Designing a minibinder against a LysR family regulator

The target is a LysR family transcriptional regulator from Bacillota, possibly a single domain of it: MRYKLKIQIGNNEPNFGKGVVELLELCDKYGSLSKAYKEMGMSNSKAWKIIKRAQEDLGYELVHTTSGGSLGGGSQLTLEGKELVRKYKLFQEKIEMYSEQVFKEVFENE

The starting binder is: SEELKEEIKELAEALLAFGNYKFVFDVIEMAADLDEEKAKELAKKAEKAIGDPKKLVEIVMEAIENFDEGMLLFLIEHLNVALEEEKANQ

Predicted starting complex, target first:
């Protein structure tokens, strides 16, 4: 027997979850939100909506986009975006460790 | 701004010169967030205009008419990546 957790966070609309985190991590890796959502097989429209809704709910920007230029126009995570991803992953790790222990206690040691 | 829209026009013309028309539907899909009925109409027009780059550019410019600066910048990145891919495949 196994279980699945879905962890979403937010202020008024807790929709910030694993999918948004993966998009932001790839964006940080590539310096490009477009390359990130393409790798995930996500449409540009969906990526725009997800980022915009998360930023509106949180009240701060997660991604900063610049127009093309010699300094590599593209998309970068804000300091707040990097910190949110870090905290989400830490929260997820701690919860998963505890839930694994509880799951074994309830379902496997009976 | 009109400068960002002119940049989109130039990117659209470049992509169409490579024979890439798929991005037109990406633009229209983004426009649907603002006005779903207008986006549906533009999608039908775009399907009929495949092979007519001047008409497709007009459709793109109509689709982005009400985009704010954030939407325009996001779209410019999207189109630049698509154009880089076309150049890399030559």
């Amino acid at each position: 027997m196994r279980y699945k957790l879905k962890i979403q966070i937010g202020n008024n609309e807790p929709n910030f979850g694993k999918g948004v985190v993966e998009l932001l991590e790839l964006c940080d890796k590539y310096g490009s939100l477009s390359k990130a959502y393409k790798e995930m097989g996500m449409s540009n429209s969906k990526a725009w909506k997800i980022i915009k809704r998360a930023q509106e709910d949180l009240g701060y920007e997660l991604v900063h986009t610049t127009s093309g230029g010699s300094l590599g126009g593209g998309s970068q995570l804000t300091l707040e975006g990097k910190e949110l991803v870090r905290k989400y992953k830490l929260f997820q790790e701690k919860i998963e460790m505890y839930s694994e222990q509880v799951f074994k206690e309830v379902f496997e040691n009976e | 701004s009109e400068e960002l829209k002119e940049e989109i026009k130039e990117l659209a013309e470049a992509l169409l010169a490579f024979g890439n028309y798929k991005f037109v539907f990406d633009v229209i899909e983004m426009a649907a967030d603002l006005d779903e009925e207008k986006a549906k109409e533009l999608a039908k027009k775009a399907e009929k205009a495949i092979g007519d780059p001047k008409k497709l550019v007009e459709i793109v410019m109509e689709a982005i008419e009400n985009f704010d600066e954030g939407m325009l910048l996001f779209l410019i990145e999207h189109l630049n990546v698509a154009l880089e891919e076309e150049k890399a495949n030559q």

All structures and binding effects here are model predictions, and experiments might show otherwise.

Problem. What happens if the binder takes glutamate in place of Asp26 and tyrosine in place of Glu77?

Solution. Predicted affinity falls sharply, and no reliable binding pose emerges. Asp26 had a backbone hydrogen bond with target Asn44, while Glu77 hydrogen-bonded to target Ser32, Ser75 and the backbone of Leu33 and Ser75. An aromatic ring probably cannot replace that carboxylate. The starting design remains the template, the base for further mutations.

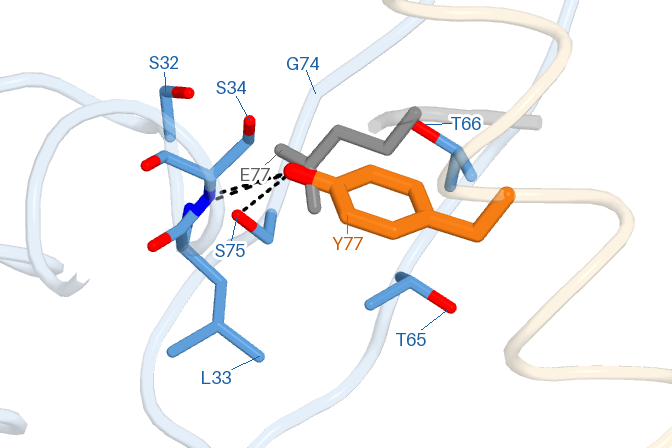
Tyrosine in place of Glu77 near target Ser32 and Ser75, with the old side chain gray, the new orange and target residues blue. The close-ups each come from a single predicted structure, whose polar contacts are dashed; the description keeps to bonds found in a majority of the models.

Problem. How does the binder fare with leucine in place of Asp33 and glutamate in place of Gly70?

Solution. Predicted affinity rises. Asp33 lay against target Lys49, whereas leucine meets target Ser45 and Trp48. Gly70 only grazed Trp48, but glutamate rests against it and forms a salt bridge with target Lys52. Covering the ring and pairing the charges may both contribute. Both mutations enter the template.

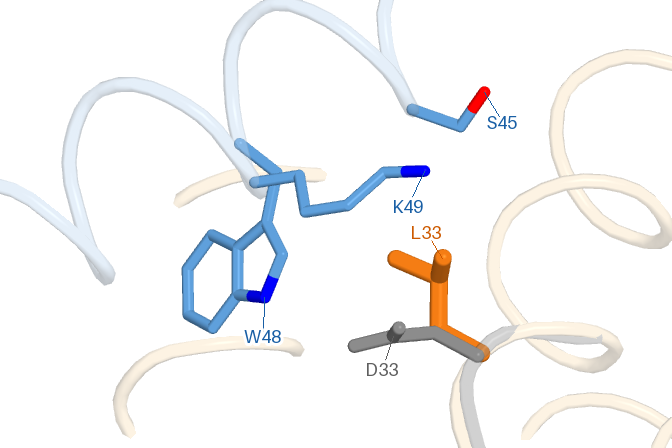
Leucine in place of Asp33, with target Ser45, Trp48 and Lys49.

Problem. What about leucine in place of both Glu7 and Glu77, histidine in place of Glu29, and glutamate in place of Val81?

Solution. The set is expected to hurt badly, leaving no trustworthy pose. Leucine cannot make Glu77's hydrogen bonds, a plausible cause, though Glu29's bond to target Ser45 and Val81's fit against target Ser34 and Lys35 are also at stake.

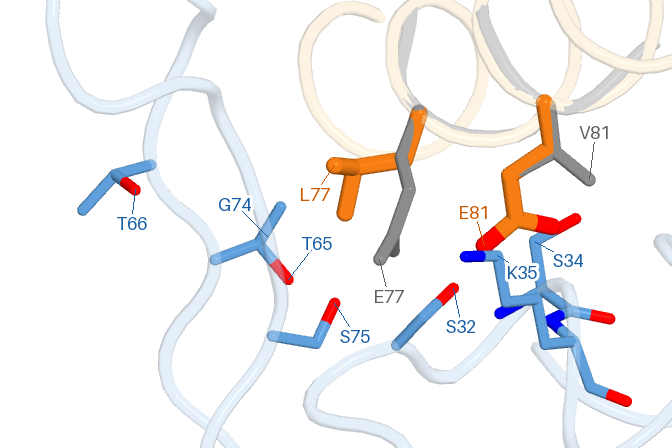
Leu77 and Glu81, overlaid on the earlier pose, near target Ser34, Lys35 and Ser75.

Problem. What comes of alanine in place of Val27, glutamine in place of Glu70, lysine in place of Met71, and asparagine in place of Ala82?

Solution. Predicted affinity drops steeply. The salt bridge to target Lys52 becomes a hydrogen bond, and Lys71 brings positive charge against target Trp48, on a face already rich in lysine. Those changes may outweigh Asn82's new hydrogen bond to target Lys38. Position 27 stays out of contact.

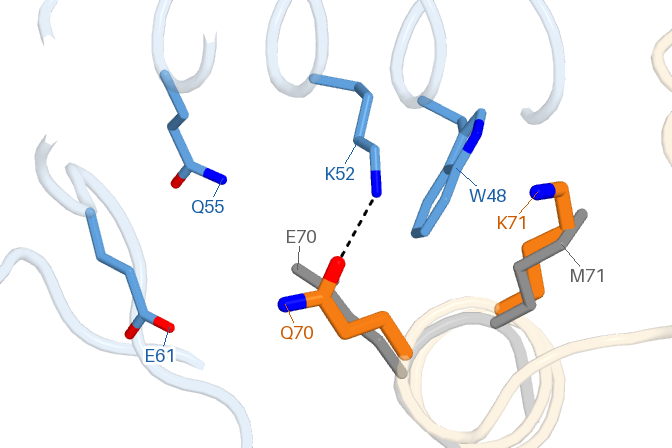
Gln70 and Lys71 replacing glutamate and methionine, near target Trp48 and Lys52.

Problem. Does aspartate in place of Asn66, with arginine in place of Asn80, make a difference?

Solution. Predicted affinity is essentially unchanged. Neither asparagine had a lasting target contact, Asp66 gains none, and Arg80 merely brushes a glycine-rich stretch of the target. The template stays as it is.

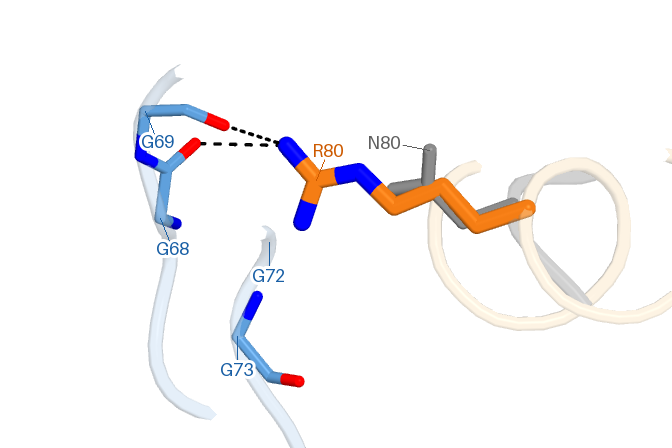
Arginine in place of Asn80, with target Gly68, Gly69, Gly72 and Gly73.

Problem. And glutamine in place of Glu29, with arginine in place of Glu84?

Solution. This pair is expected to hurt greatly. Gln29 loses the hydrogen bond to target Ser45. Glu84 formed a salt bridge with target Lys35, and arginine puts a like charge there instead. Its new hydrogen bond to the backbone of target Leu71 apparently does not compensate.

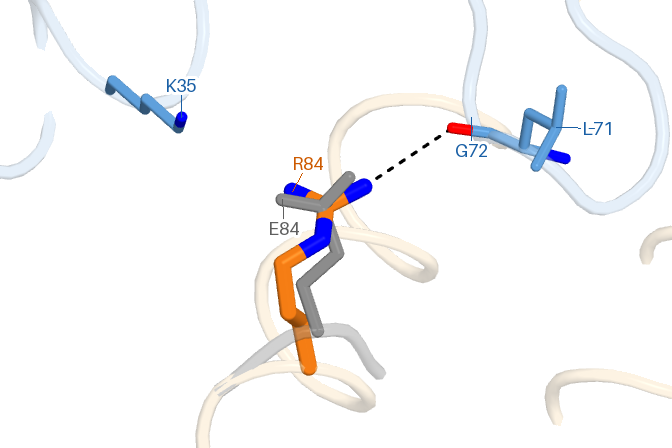
Arginine in place of Glu84, with target Lys35, Leu71 and Gly72.

Problem. Suppose we put aspartate in place of Glu7, glutamate in place of Asp26, glutamine in place of Glu29, and asparagine in place of Val81?

Solution. Predicted affinity falls. Asn81 adds a hydrogen bond to target Ser34, but positions 26 and 29 lose theirs to target Asn44 and Ser45, and position 7 loses a faint contact. Glu26 and Gln29 both appear in this milder loss, which points toward Tyr77 and Arg84 in their earlier pairings.

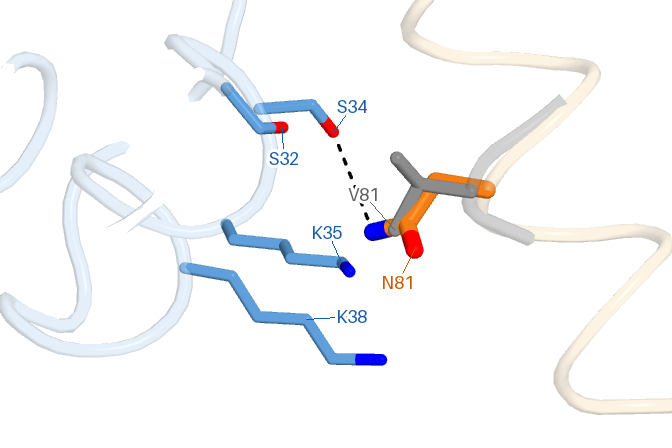
Asparagine in place of Val81, near target Ser34 and Lys35.

Problem. What follows from tyrosine in place of Met30 and phenylalanine in place of Glu77?

Solution. Predicted affinity plunges, with no dependable pose. Met30 fitted against target Ser45 and Trp48, where a rigid ring might be awkward. Phenylalanine, meanwhile, offers no hydrogen bonds to the target serines around position 77.

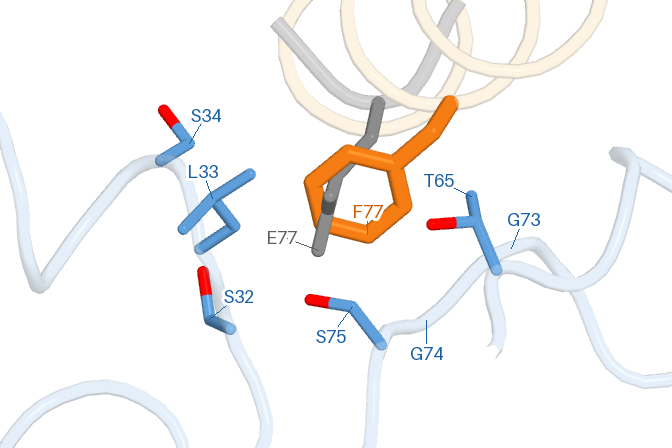
Phenylalanine in place of Glu77, near target Ser32, Ser34 and Ser75.

Problem. How about aspartate in place of Glu7 and serine in place of Phe74?

Solution. The mutations are expected to hurt severely, and the pose becomes uncertain. Glu7 hardly reached the target, whereas Phe74 nestled among target Leu33, Tyr37, Asn44 and Trp48. Small, polar serine would leave that largely hydrophobic pocket unfilled, making it the likelier cause.

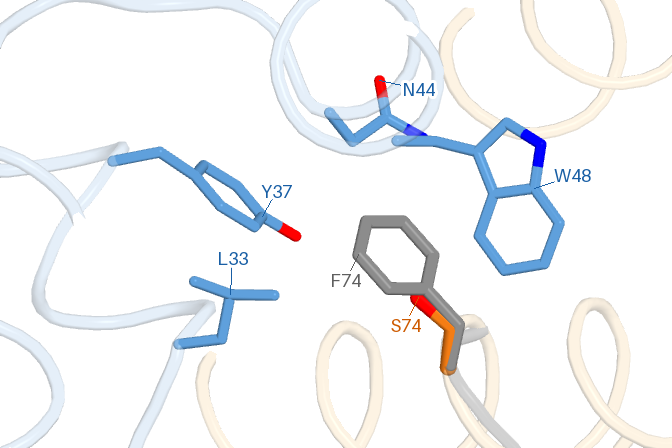
Serine in place of Phe74, overlaid on the earlier pose, with target Leu33, Tyr37, Asn44 and Trp48.

Problem. What if we combine proline in place of Asp26, alanine in place of Glu29, tyrosine in place of Phe74, and asparagine in place of Glu77?

Solution. Predicted affinity falls a long way, and the binder finds no convincing position. Proline may distort its helix, alanine cannot bond to target Ser45, tyrosine adds a hydroxyl to the pocket, and asparagine is shorter than glutamate and uncharged. Their effects cannot be separated.

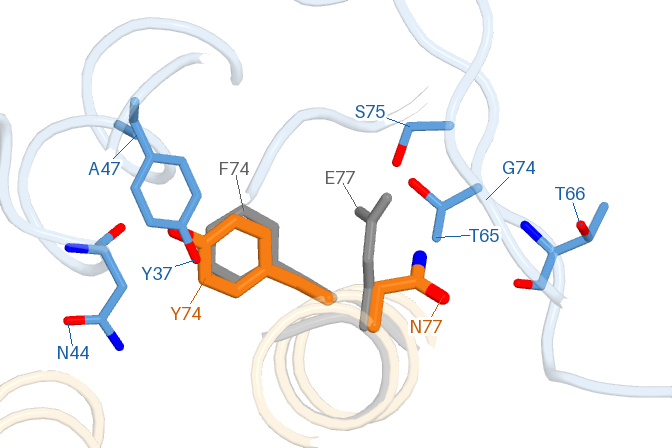
Tyr74 and Asn77, overlaid on the earlier pose, near target Tyr37, Asn44 and Ser75.

Problem. What is the effect of serine in place of Phe23, aspartate in place of Glu29, histidine in place of Leu33, and proline in place of Glu69?

Solution. The combination is expected to help. His33 keeps leucine's contact with target Trp48, lies against target Lys49, and hydrogen-bonds to the side chain and backbone of target Ser45. That may offset Asp29 giving up its own bond to Ser45. Positions 23 and 69 have no stable target contact before or after. No mutation is tested alone, and all four join the template.

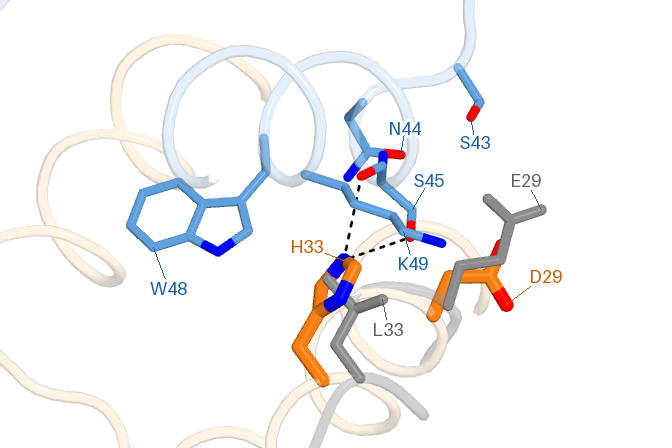
His33 and Asp29 replacing leucine and glutamate, near target Ser45, Trp48 and Lys49.

Problem. Now what of lysine in place of Glu7 and methionine in place of Val81?

Solution. Predicted affinity falls heavily. Position 7 stays clear of the target, and Met81 touches target Ser34, Lys35 and Lys38 as valine did. However, binder Glu77 loses its contact with target Ser32 and its bond to the Ser75 backbone, so the longer side chain may unsettle its neighbor.

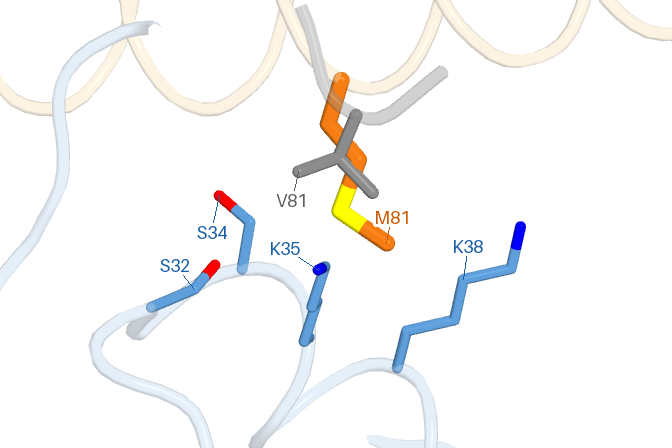
Methionine in place of Val81, with target Ser32, Ser34, Lys35 and Lys38.

Problem. Where do we land with lysine in place of both Glu6 and Leu11, glutamine in place of Met71, and aspartate in place of Val81?

Solution. These are expected to hurt. The new lysines lie outside the interface, and Gln71 still meets target Trp48. Asp81 hydrogen-bonds to target Ser34 but loses touch with Lys38, and binder Glu77 loses its bond to target Ser32. Other contacts form, including binder Glu70 with target Gln55, so contacts alone do not settle the cause.

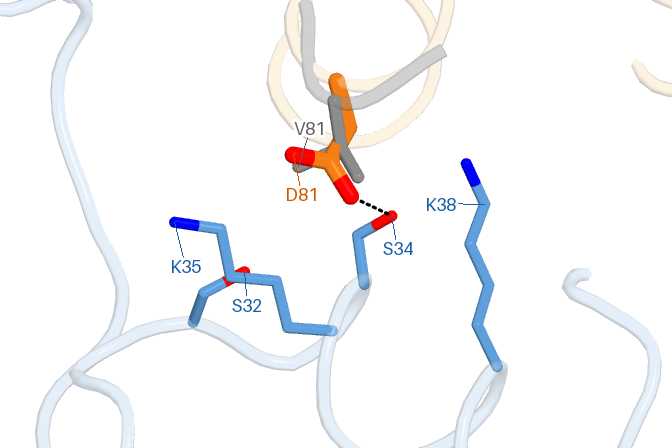
Aspartate in place of Val81, near target Ser34, Lys35 and Lys38.

Problem. What does alanine in place of Val81 do alongside arginine in place of Glu84?

Solution. Predicted affinity declines sharply. Alanine scarcely reaches target Ser34 and Lys38, and binder Glu77 again loses its bond to the target Ser75 backbone, suggesting that valine helps seat this helix. Arg84 trades a faint contact with target Lys35 for a bond to the target Leu71 backbone.

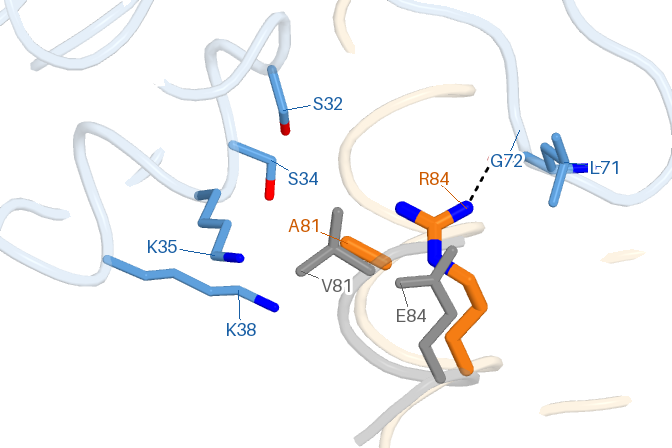
Ala81 and Arg84 replacing valine and glutamate, near target Ser34, Lys35 and Leu71.

Problem. What about aspartate in place of Glu7, tyrosine in place of both Phe74 and Glu84, and glutamine in place of His78?

Solution. The set is expected to hurt considerably, and no credible pose remains. His78 hydrogen-bonded to target Tyr37 and leaned on Tyr37 and Asn44, which also touch binder Phe74. Altering both rings probably spoils their shared site, while positions 7 and 84 had little contact to lose.

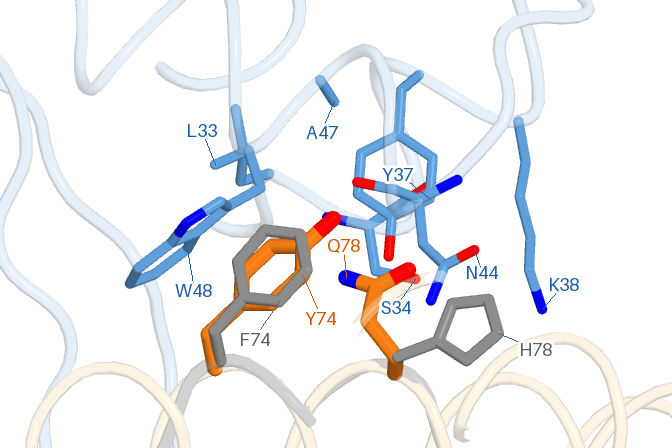
Tyr74 and Gln78, overlaid on the earlier pose, near target Tyr37, Asn44 and Trp48.

Problem. How do glutamate in place of Asp26, leucine in place of Phe74, and phenylalanine in place of both Leu75 and Asn80 perform?

Solution. Predicted affinity falls far. Leu74 retains only target Trp48 from the pocket, suggesting that hydrophobicity without the right shape is insufficient. Glu26 loses target Asn44, which Phe75, like leucine, only skims. Phe80's new contact with target Gly72 seems a poor exchange.

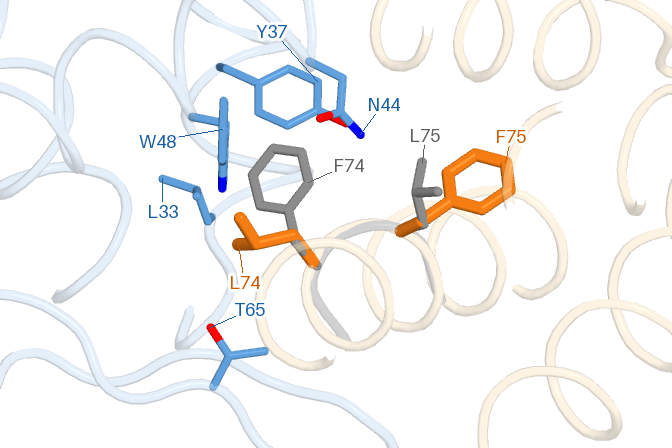
Leu74 and Phe75 replacing phenylalanine and leucine, near target Tyr37, Asn44 and Trp48.

Problem. What happens with leucine in place of both Glu77 and Val81?

Solution. Predicted affinity drops markedly. The binder shifts to a different pose, where neither leucine keeps hold of the target. Losing Glu77's hydrogen bonds probably removes an anchor.

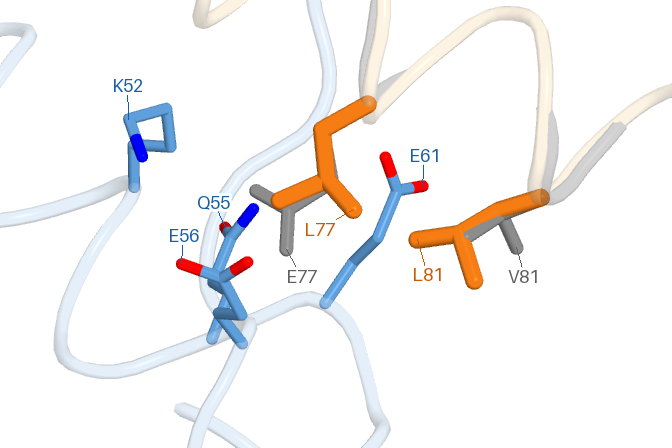
Leu77 and Leu81, with the old binder overlaid on the new pose, and target Lys52, Gln55, Glu56 and Glu61.

Problem. And histidine in place of both Asp26 and Leu75?

Solution. The pair is expected to hurt badly, and the pose cannot be trusted. Asp26 bonded with target Asn44 and Leu75 lay just within its reach. The rings may crowd that spot, or His75 may disturb the binder's own fold.

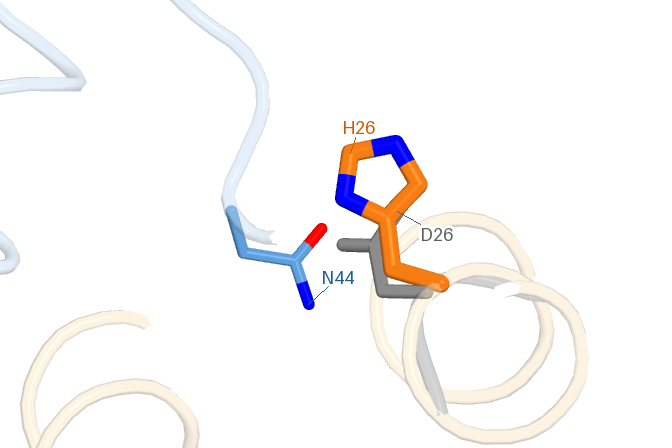
Histidine in place of Asp26, overlaid on the earlier pose, with target Asn44.

The best design is the template from round eleven, carrying Ser23, Asp29, His33, Pro69 and Glu70. Its modelled interface is confident, and its predicted affinity is far above that of the start.

Its sequence is: SEELKEEIKELAEALLAFGNYKSVFDVIDMAAHLDEEKAKELAKKAEKAIGDPKKLVEIVMEAIENFDPEMLLFLIEHLNVALEEEKANQ

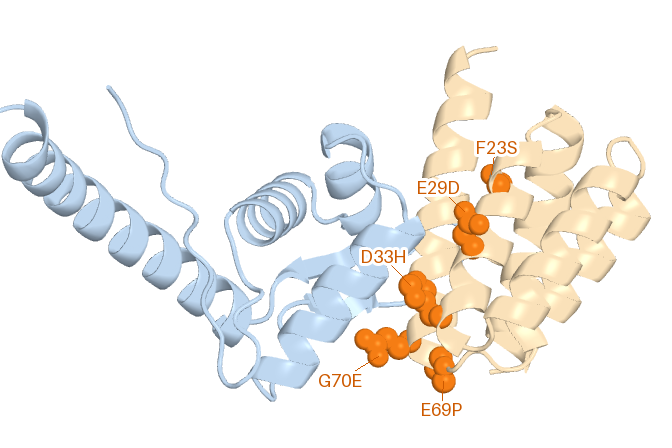
The final complex, with the target pale blue, the binder pale orange and side chains that differ from the start as orange spheres.

What does this target want? The predictions favor binder Phe74 in the pocket of target Leu33, Tyr37, Asn44 and Trp48, with binder His78 bonding to Tyr37 and Asp26 beside Asn44. They favor Glu77 for hydrogen bonds to the target's serines and backbone, and compact Val81 nearby. Around target Trp48 they favor methionines at binder positions 30 and 71, and a histidine at 33 that also bonds to target Ser45. Binder Glu70 and Glu85 supply negative charges for target Lys52 and Lys38.

They disfavor replacing Asp26, Phe74, Glu77 or Val81, and placing positive charge near the target's lysines, as at binder positions 71 and 84. Since every round changes several residues, these preferences remain inferences.